# Shaping a helical minibinder against a gelsolin-like domain

The starting design was a 90-residue minibinder that laid two helices against its target, a gelsolin-like domain-containing protein from jawed vertebrates (Gnathostomata).

Target sequence: MPTVVAEAFKNISKSPGLQIWTIEKMEVVPLPPKAYGTFFEGDCYLILSISKTARGTSEALHYWIGKESSQDEQGAAAMYVTQLDDSLGGGPTQYRETQGYESPEFKSYFKSGIL

Starting binder sequence: SEVEKKKKKVLQEMIVFVIEFFILLQNMIKKFIRFFERAAESSDDEEDARTLQRLIRQFRAFNKNMRENARRLIEEMRRVLEEAEEEEDQ

Here is the predicted structure of the unmutated complex.
Amino acid sequence: MPTVVAEAFKNISKSPGLQIWTIEKMEVVPLPPKAYGTFFEGDCYLILSISKTARGTSEALHYWIGKESSQDEQGAAAMYVTQLDDSLGGGPTQYRETQGYESPEFKSYFKSGIL
Amino acid sequence: SEVEKKKKKVLQEMIVFVIEFFILLQNMIKKFIRFFERAAESSDDEEDARTLQRLIRQFRAFNKNMRENARRLIEEMRRVLEEAEEEEDQ
């Protein structure tokens, strides 16, 4: 595994909101905003949530595991979430989200639910 | 062979397990860091605040070193997997 940081992580927005990436052919690519909340069970996704708090901002990282995803994809998702954490300075908590068993915090990001 | 396919599957699962294990350890250390950060913010004693900040820096360095060590271990495990795949092709 090369130590080169994924290109997609070089210009991460620090504005409040969601940023989602998927893994295609073992590479991280941004998910189009129209697709936010529509997760295919054969894929894995990375989610950065930035929210406003009384003290400034709060960041949380999630990697979502589709129930039909391969071990290679799951390993890539876990590895890339650590790269994303590094690019953010190592502050956020890195949450594992499994299809069908997502955390309440993760579910709260999607008003229409997760499809 | 079926035996070789099972060995490769186990190695792949072990790699994922190791990555996720290190993620969990990092998250636990981050909880300690946040606890100390809150204590430092609420402290009226400048010496206590400086001590807490020194501990925070040490825990952050520990996480960084652990991340680097995990990367090396995972790279070695992937080399073992690649060697197993090459033997199957022979």

The first helix made most of the contacts. Its Ile19 and Ile23 rested on a target helix, around Ala78, with Ile23 also reaching Tyr63 and Gln94 on the neighbouring strands. Binder Glu20 paired with target Arg96, while Lys30 and the second helix's Arg67 faced the target's acidic Asp85 and Asp86.

All structures and outcomes described here came from computer models, and none was checked in the laboratory. Each design was made from the best one so far, the incumbent, and compared with it. Mutations always refer to the binder.

## The glycine loop and the central helix

The first design put arginine in place of Lys8, leucine in place of Lys30 and glutamine in place of Glu37, and ranked far worse. It could not be placed reliably on the target. Of these first-helix residues, only Lys30 had held steady contacts: a salt bridge to target Asp85 and hydrogen bonds to the backbone of target Gly90 and Pro92. Leucine can form neither, which may have mattered in this setting.

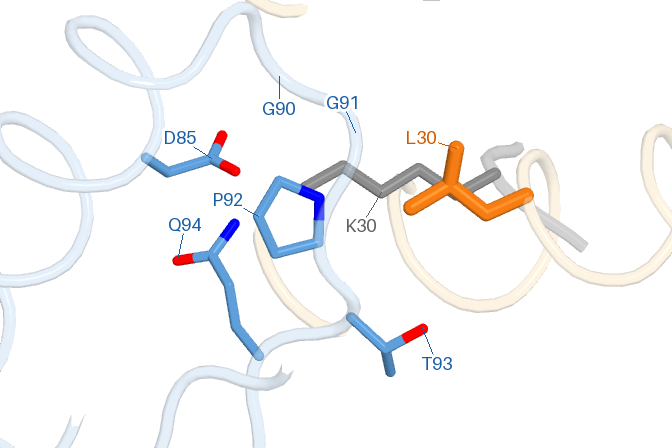
Leucine in place of Lys30 near target Asp85 and Gly90 to Gln94, with the old side chain gray, the new one orange and target residues blue. Throughout, dashed lines are the polar contacts of just the one model drawn; some don't hold up in repeat predictions, and the text doesn't count them.

Lysine in place of both Arg67 and Glu75, on the second helix, left the ranking about level. Lys67 kept the salt bridge to target Asp86, though not the one to Asp85, and position 75 gave up only a glancing contact with target Thr3. Retaining the positive charge at 67 apparently sufficed, but the incumbent stayed.

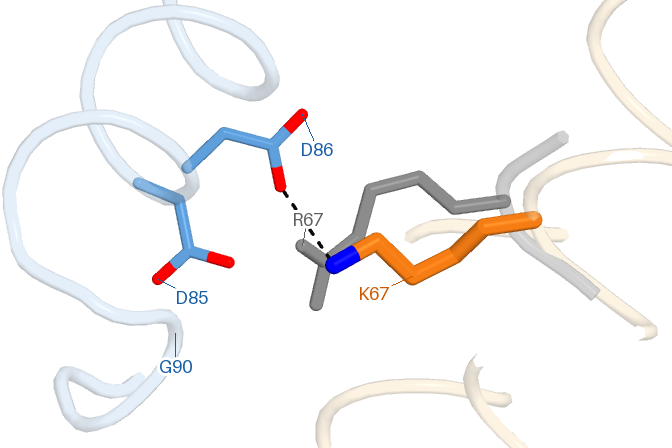
Lysine in place of Arg67, with target Asp85, Asp86 and Gly90.

With valine in place of Ile19 and methionine in place of Ile23, the design was expected to be a much weaker binder. Its position on the target became uncertain. Ile19 had covered target Gly75, Ala78 and Met79, and Ile23 had lain against Tyr63, Ala78, Thr82 and Gln94. Both replacements were hydrophobic, so altered shape was the likelier difficulty, although their effects could not be separated.

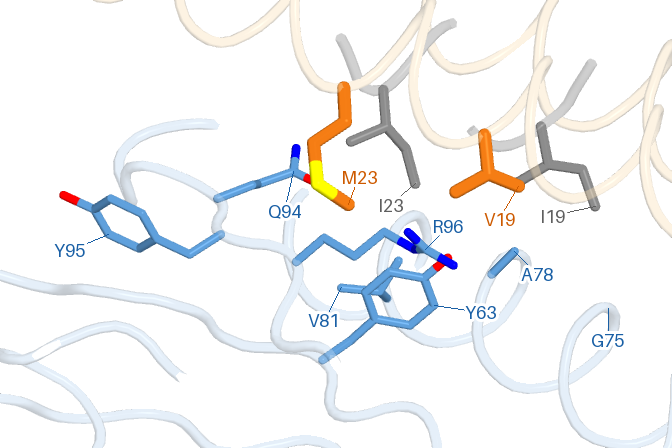
Valine in place of Ile19 and methionine in place of Ile23, with target residues including Tyr63, Ala78, Val81 and Gln94.

The next design had glutamine in place of Lys30, glutamate in place of Arg34, tyrosine in place of Arg67 and phenylalanine in place of Glu75. It was far inferior by the score and had no dependable docking. Lys30 and Arg67 had supplied the salt bridges to the target's aspartate pair, and Arg34 had bonded to the backbone of target Gly91. Stripping positive charge from this region plausibly cost the binder an anchor.

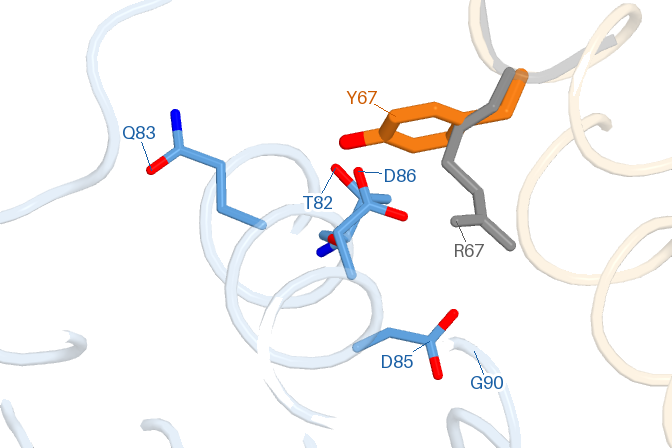
Tyrosine in place of Arg67, laid onto the earlier design's pose, with target Thr82, Gln83, Asp85, Asp86 and Gly90.

Serine in place of Asn27, together with tryptophan in place of Arg38, was predicted to impair binding severely. No trustworthy complex emerged. Asn27 had touched target Thr93 and hydrogen-bonded to the backbone of Gln94, which a shorter serine might not reach. Arg38 had lacked a steady partner, but the bulky tryptophan could not be ruled out as a cause.

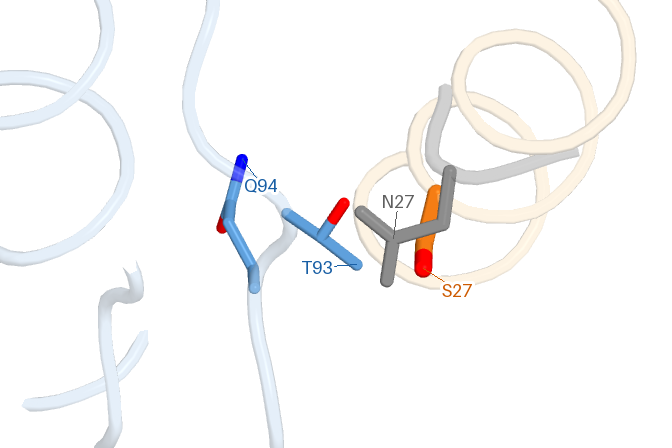
Serine in place of Asn27, with target Thr93 and Gln94.

Valine in place of Ile19, aspartate in place of Arg38 and arginine in place of Ala70 ranked better, and this design became the incumbent. Arg70 reached from the second helix across target Thr82 to form salt bridges with Asp85 and Asp86, where alanine had made no lasting contact. Asp38 paired with target Arg55. The binder shifted, seating Val19 on target Ala78 and Thr82 and bringing Gln12 and Ile15 against the target helix, while Glu20 left target Tyr63. The added charge pairs probably helped, though no mutation was tested alone.

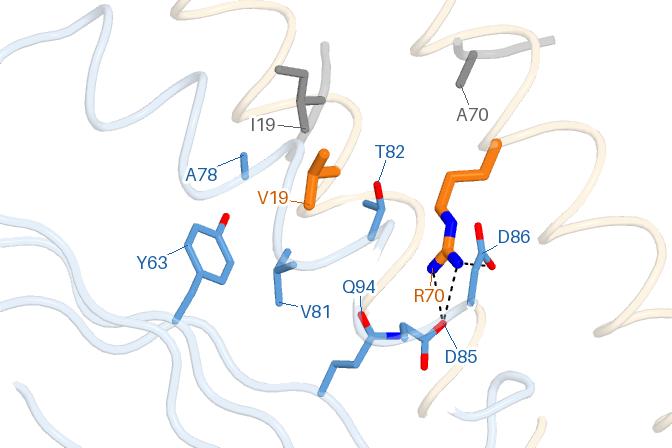
Valine in place of Ile19 and arginine in place of Ala70, with target residues including Ala78, Thr82, Asp85 and Asp86.

## The hydrophobic centre and its polar rim

Proline in place of Ile15, aspartate in place of Glu20, alanine in place of Glu41 and lysine in place of Arg71 gave an inferior design by the score. Ile15 had leaned on target Met79, whereas proline only grazed Ala78. Asp20 kept the salt bridge to target Arg96 and bonded to Tyr63, Lys71 gained a salt bridge to target Asp86, and position 41 remained unengaged. Proline, which disrupts a helix's backbone hydrogen bonds, was the natural suspect.

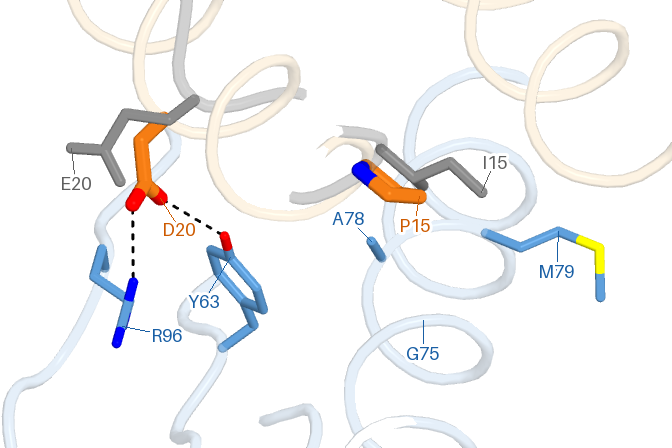
Proline in place of Ile15 and aspartate in place of Glu20, with target Tyr63, Gly75, Ala78, Met79 and Arg96.

A design with tryptophan in place of Asp38, phenylalanine in place of Glu41 and asparagine in place of Arg67 ranked worse. The salt bridge from position 38 to target Arg55 vanished, and Phe41 merely brushed that arginine. Arg67 had paired with target Asp86 and contacted Gly89 and Gly90, but asparagine offered just a hydrogen bond to Asp86. The binder also moved, withdrawing Gln12 and Ile15. Neutral side chains seemed poor substitutes for the charge pairs.

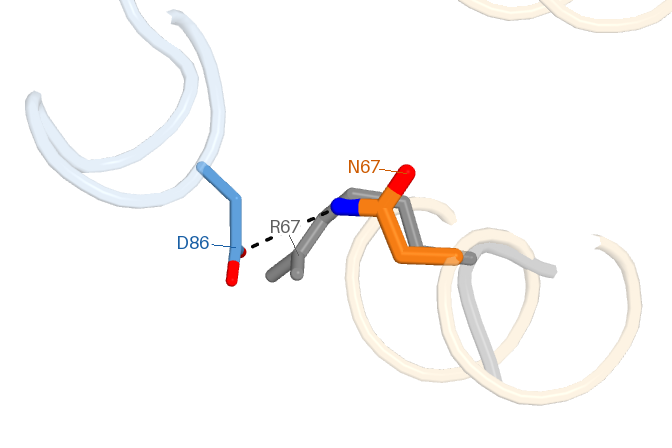
Asparagine in place of Arg67 beside target Asp86, with the old binder laid onto the new pose.

Serine in place of Val19, as the sole mutation, was predicted to impair binding greatly. The model no longer settled on a binding arrangement. Valine had fitted against target Ala78 and Thr82, and serine replaced its branched hydrocarbon with a small polar group. Since both isoleucine and valine had supported a complex, the position appeared to need nonpolar bulk.

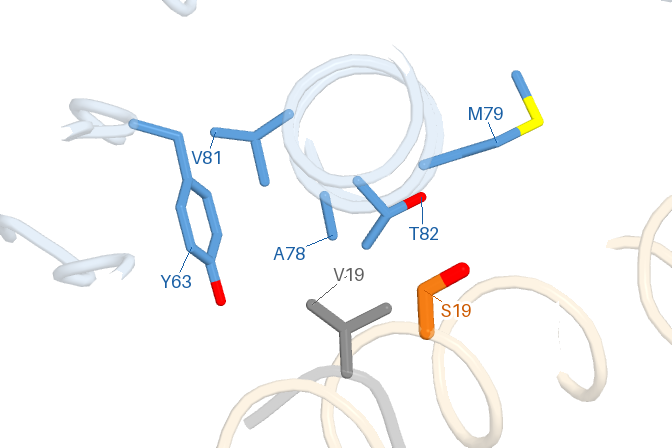
Serine in place of Val19, with target Tyr63, Ala78, Met79, Val81 and Thr82.

Methionine in place of Ile23, also on its own, was predicted to improve binding and was carried forward. It kept isoleucine's contacts with target Tyr63 and Gln94 and added Val81, while binder Glu20 regained its hydrogen bond to Tyr63. The longer, flexible side chain probably filled this space better. The same Val19 and Met23 pair had ranked far worse in the starting background, so its value evidently depended on the surroundings, perhaps on Asp38, Arg70 and the shifted pose.

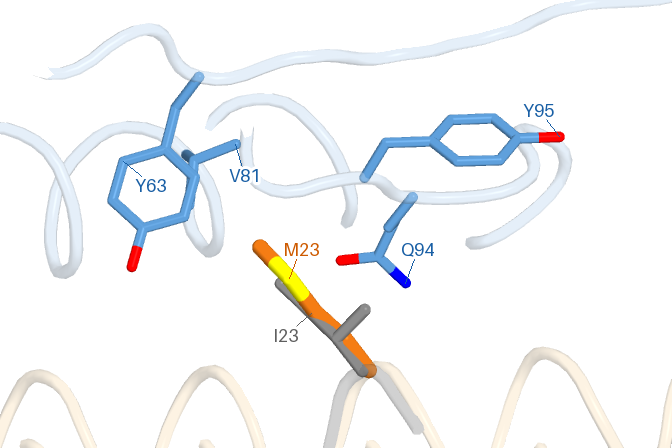
Methionine in place of Ile23, with target Tyr63, Val81, Gln94 and Tyr95.

Glutamine in place of Glu13 made no appreciable difference to the score and was not kept. Both side chains lay against target Gln71, suggesting that this first-helix contact did not rely on charge.

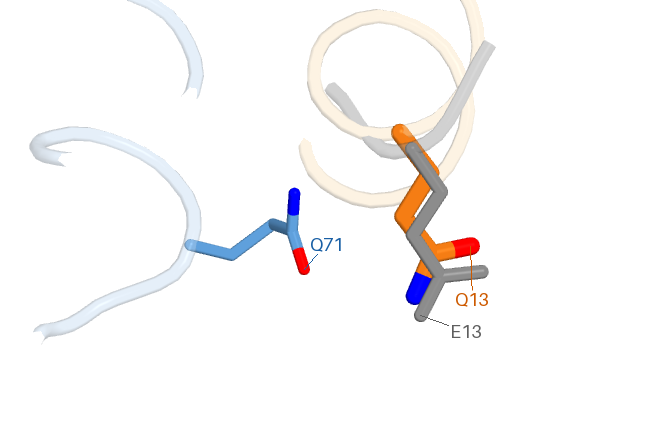
Glutamine in place of Glu13, with target Gln71.

## The charged patches and the start of the target helix

With glutamate in place of Arg67, the design was expected to be a far weaker binder. It had no reliable placement. Arginine had paired with target Asp86, bonded to the backbone of Gly89 and rested against Gly90. Glutamate put a negative charge beside the target's aspartates, so repulsion was a likely explanation, consistent with the earlier tolerance of lysine.

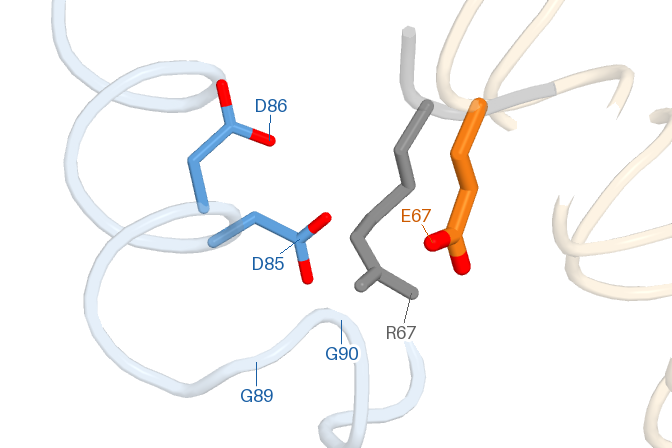
Glutamate in place of Arg67, with target Asp85, Asp86, Gly89 and Gly90.

Lysine in place of Glu20, Glu41 and Arg79, combined with alanine in place of Arg70, ranked much worse. The modelled docking became unreliable. In the incumbent, Glu20 had paired with target Arg96 and Glu41 with target Arg55, so both reversals set like charges together. Alanine also removed Arg70's links to target Asp85 and Asp86, while Arg79 had no regular partner. Any of the broken pairings could have contributed.

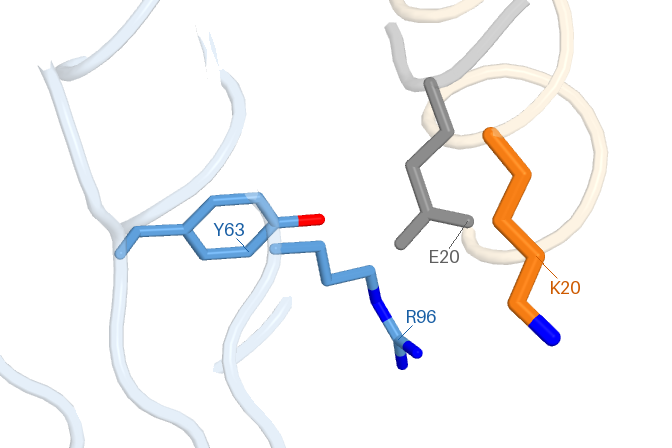
Lysine in place of Glu20, with target Tyr63 and Arg96.

Arginine in place of Lys8, asparagine in place of Gln12, glutamine in place of Glu37 and lysine in place of Arg78 proved superior by the score, making a new incumbent. Arg8 formed a salt bridge with target Asp72 that lysine had not, and Asn12 hydrogen-bonded to the same aspartate while still touching Gln71. Gln37 gave up a salt bridge to target Arg55, and Lys78 stayed against target Met79. Binder Lys9 and Glu75 also engaged target Gln71 and Thr3, respectively. A firmer hold around Asp72 may have outweighed the lost pairing.

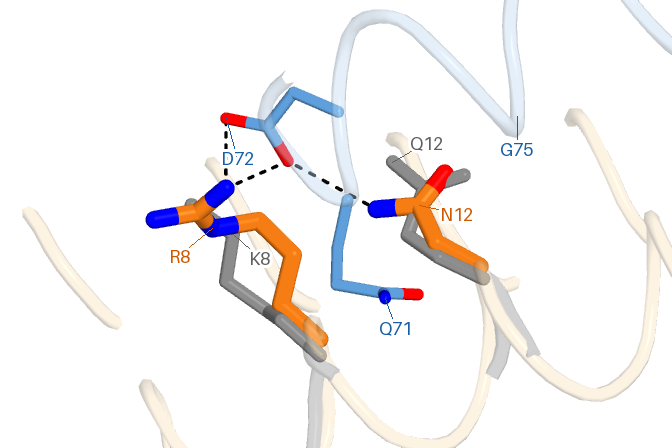
Arginine in place of Lys8 and asparagine in place of Gln12, with target Gln71, Asp72 and Gly75.

Aspartate in place of Arg8, with arginine in place of Lys9, was predicted to impair binding. Position 9 still touched target Gln71, but Asp8 had no steady contact and Asn12 lost its hydrogen bond. Both polar links to target Asp72 were thus gone, supporting the idea that this aspartate favored a positive neighbour.

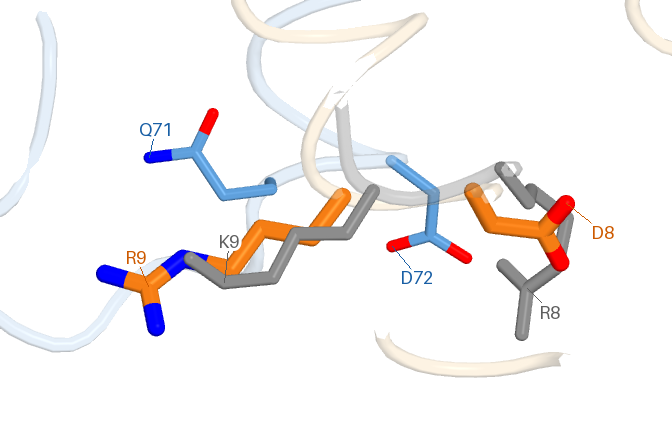
Aspartate in place of Arg8 and arginine in place of Lys9, with target Gln71 and Asp72.

## The aspartate pair and the neighbouring strands

Methionine in place of Ile15, lysine in place of Arg67 and tyrosine in place of Arg70 ranked far worse. No convincing complex was predicted. Ile15 had contacted target Met79, Arg67 had paired with Asp86, and Arg70 had bridged Asp85 and Asp86. Lysine at 67 had been tolerated before, albeit in another background, so suspicion fell mainly on the uncharged tyrosine.

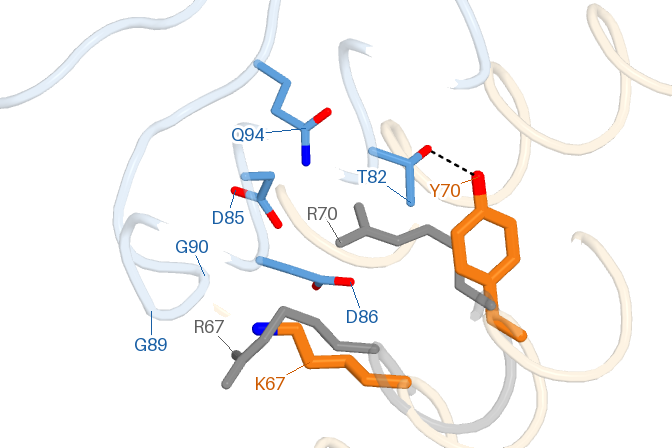
Lysine in place of Arg67 and tyrosine in place of Arg70, with target residues including Thr82, Asp85, Asp86 and Gly90.

The design carrying glutamine in place of Glu13, Arg70 and Glu75, plus arginine in place of Asp38, was far inferior by the score. Gln13 and Gln75 preserved the contacts with target Gln71 and Thr3. Gln70, however, only skimmed target Thr82 and made no salt bridges, and Arg38 could not pair with target Arg55. Binder Arg67 also lost its backbone bond to target Gly89. The changes at 38 and 70 most likely explained the drop.

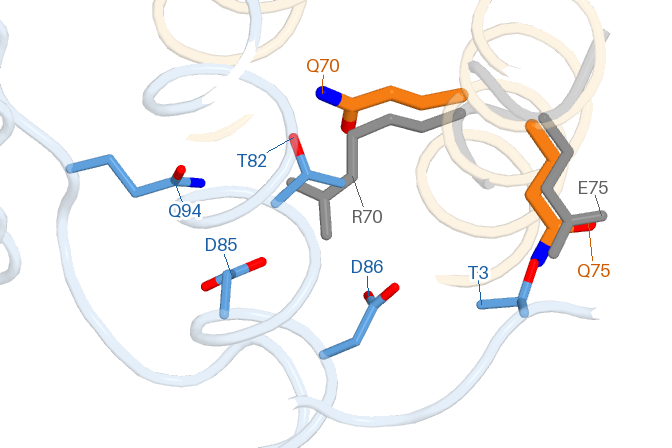
Glutamine in place of Arg70 and Glu75, with target Thr3, Thr82, Asp85, Asp86 and Gln94.

Aspartate in place of Glu20 and leucine in place of Lys30 yielded a design expected to be a stronger binder, and it became the incumbent. Asp20 kept the hydrogen bond to target Tyr63 and the salt bridge to Arg96. Leu30 touched the glycine loop only lightly, giving up lysine's backbone bonds, but binder Gln26 now bonded to target Asp85 and Gly90. Binder Arg34 bonded to target Thr93 and no longer sat close to the like-charged Arg55. These rearrangements may have supplied the gain. Leu30 had belonged to a far worse design at the outset, but Lys30 had since stopped pairing with target Asp85, a role Arg70 now filled.

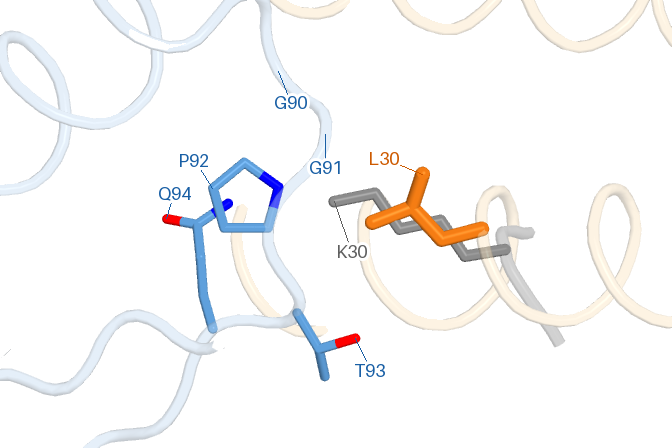
Leucine in place of Lys30, with target Gly90, Gly91, Pro92, Thr93 and Gln94.

## What this target wants from a binder

That last design was the best overall, ranking far better than the start, with a confidently predicted interface.

Final binder sequence: SEVEKKKRKVLNEMIVFVVDFFMLLQNMILKFIRFFQDAAESSDDEEDARTLQRLIRQFRAFNKNMRENRRRLIEEMKRVLEEAEEEEDQ

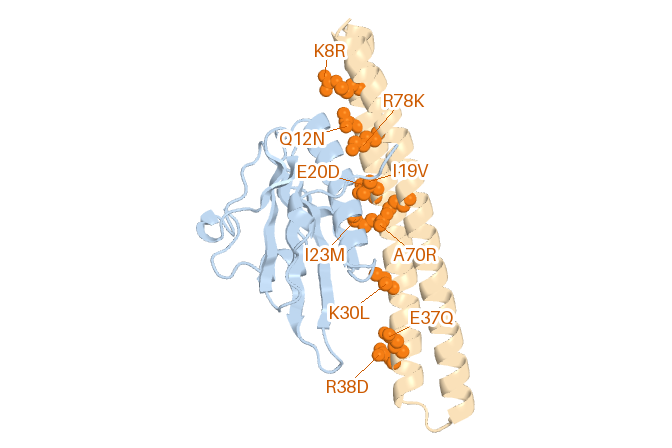
The final complex, with the target pale blue, the binder pale orange and side chains that differ from the start as orange spheres.

The predictions favored a hydrophobic centre: valine at binder position 19 against target Ala78 and Thr82, methionine at 23 against Tyr63, Val81 and Gln94, and isoleucines at 15 and 74 against Met79. Around it they favored complementary charges. Arginines at 67 and 70 faced target Asp85 and Asp86, arginine at 8 faced Asp72, and acidic side chains faced Arg96 from position 20 and Arg55 from 38 and 41. Amide side chains at 12, 26 and 27 supplied hydrogen bonds to target Asp72, Asp85 and the Gln94 backbone, respectively.

The clearest things to avoid, each tested alone, were a small polar residue at 19 and a negative charge at 67. Combined mutations also argued against losing Arg70, reversing the other paired charges or putting proline at 15. Leucine at 30 and methionine at 23 were favored only in designs that already carried Asp38 and Arg70, so the predictions supported securing the charged anchors before reshaping the contacts between them.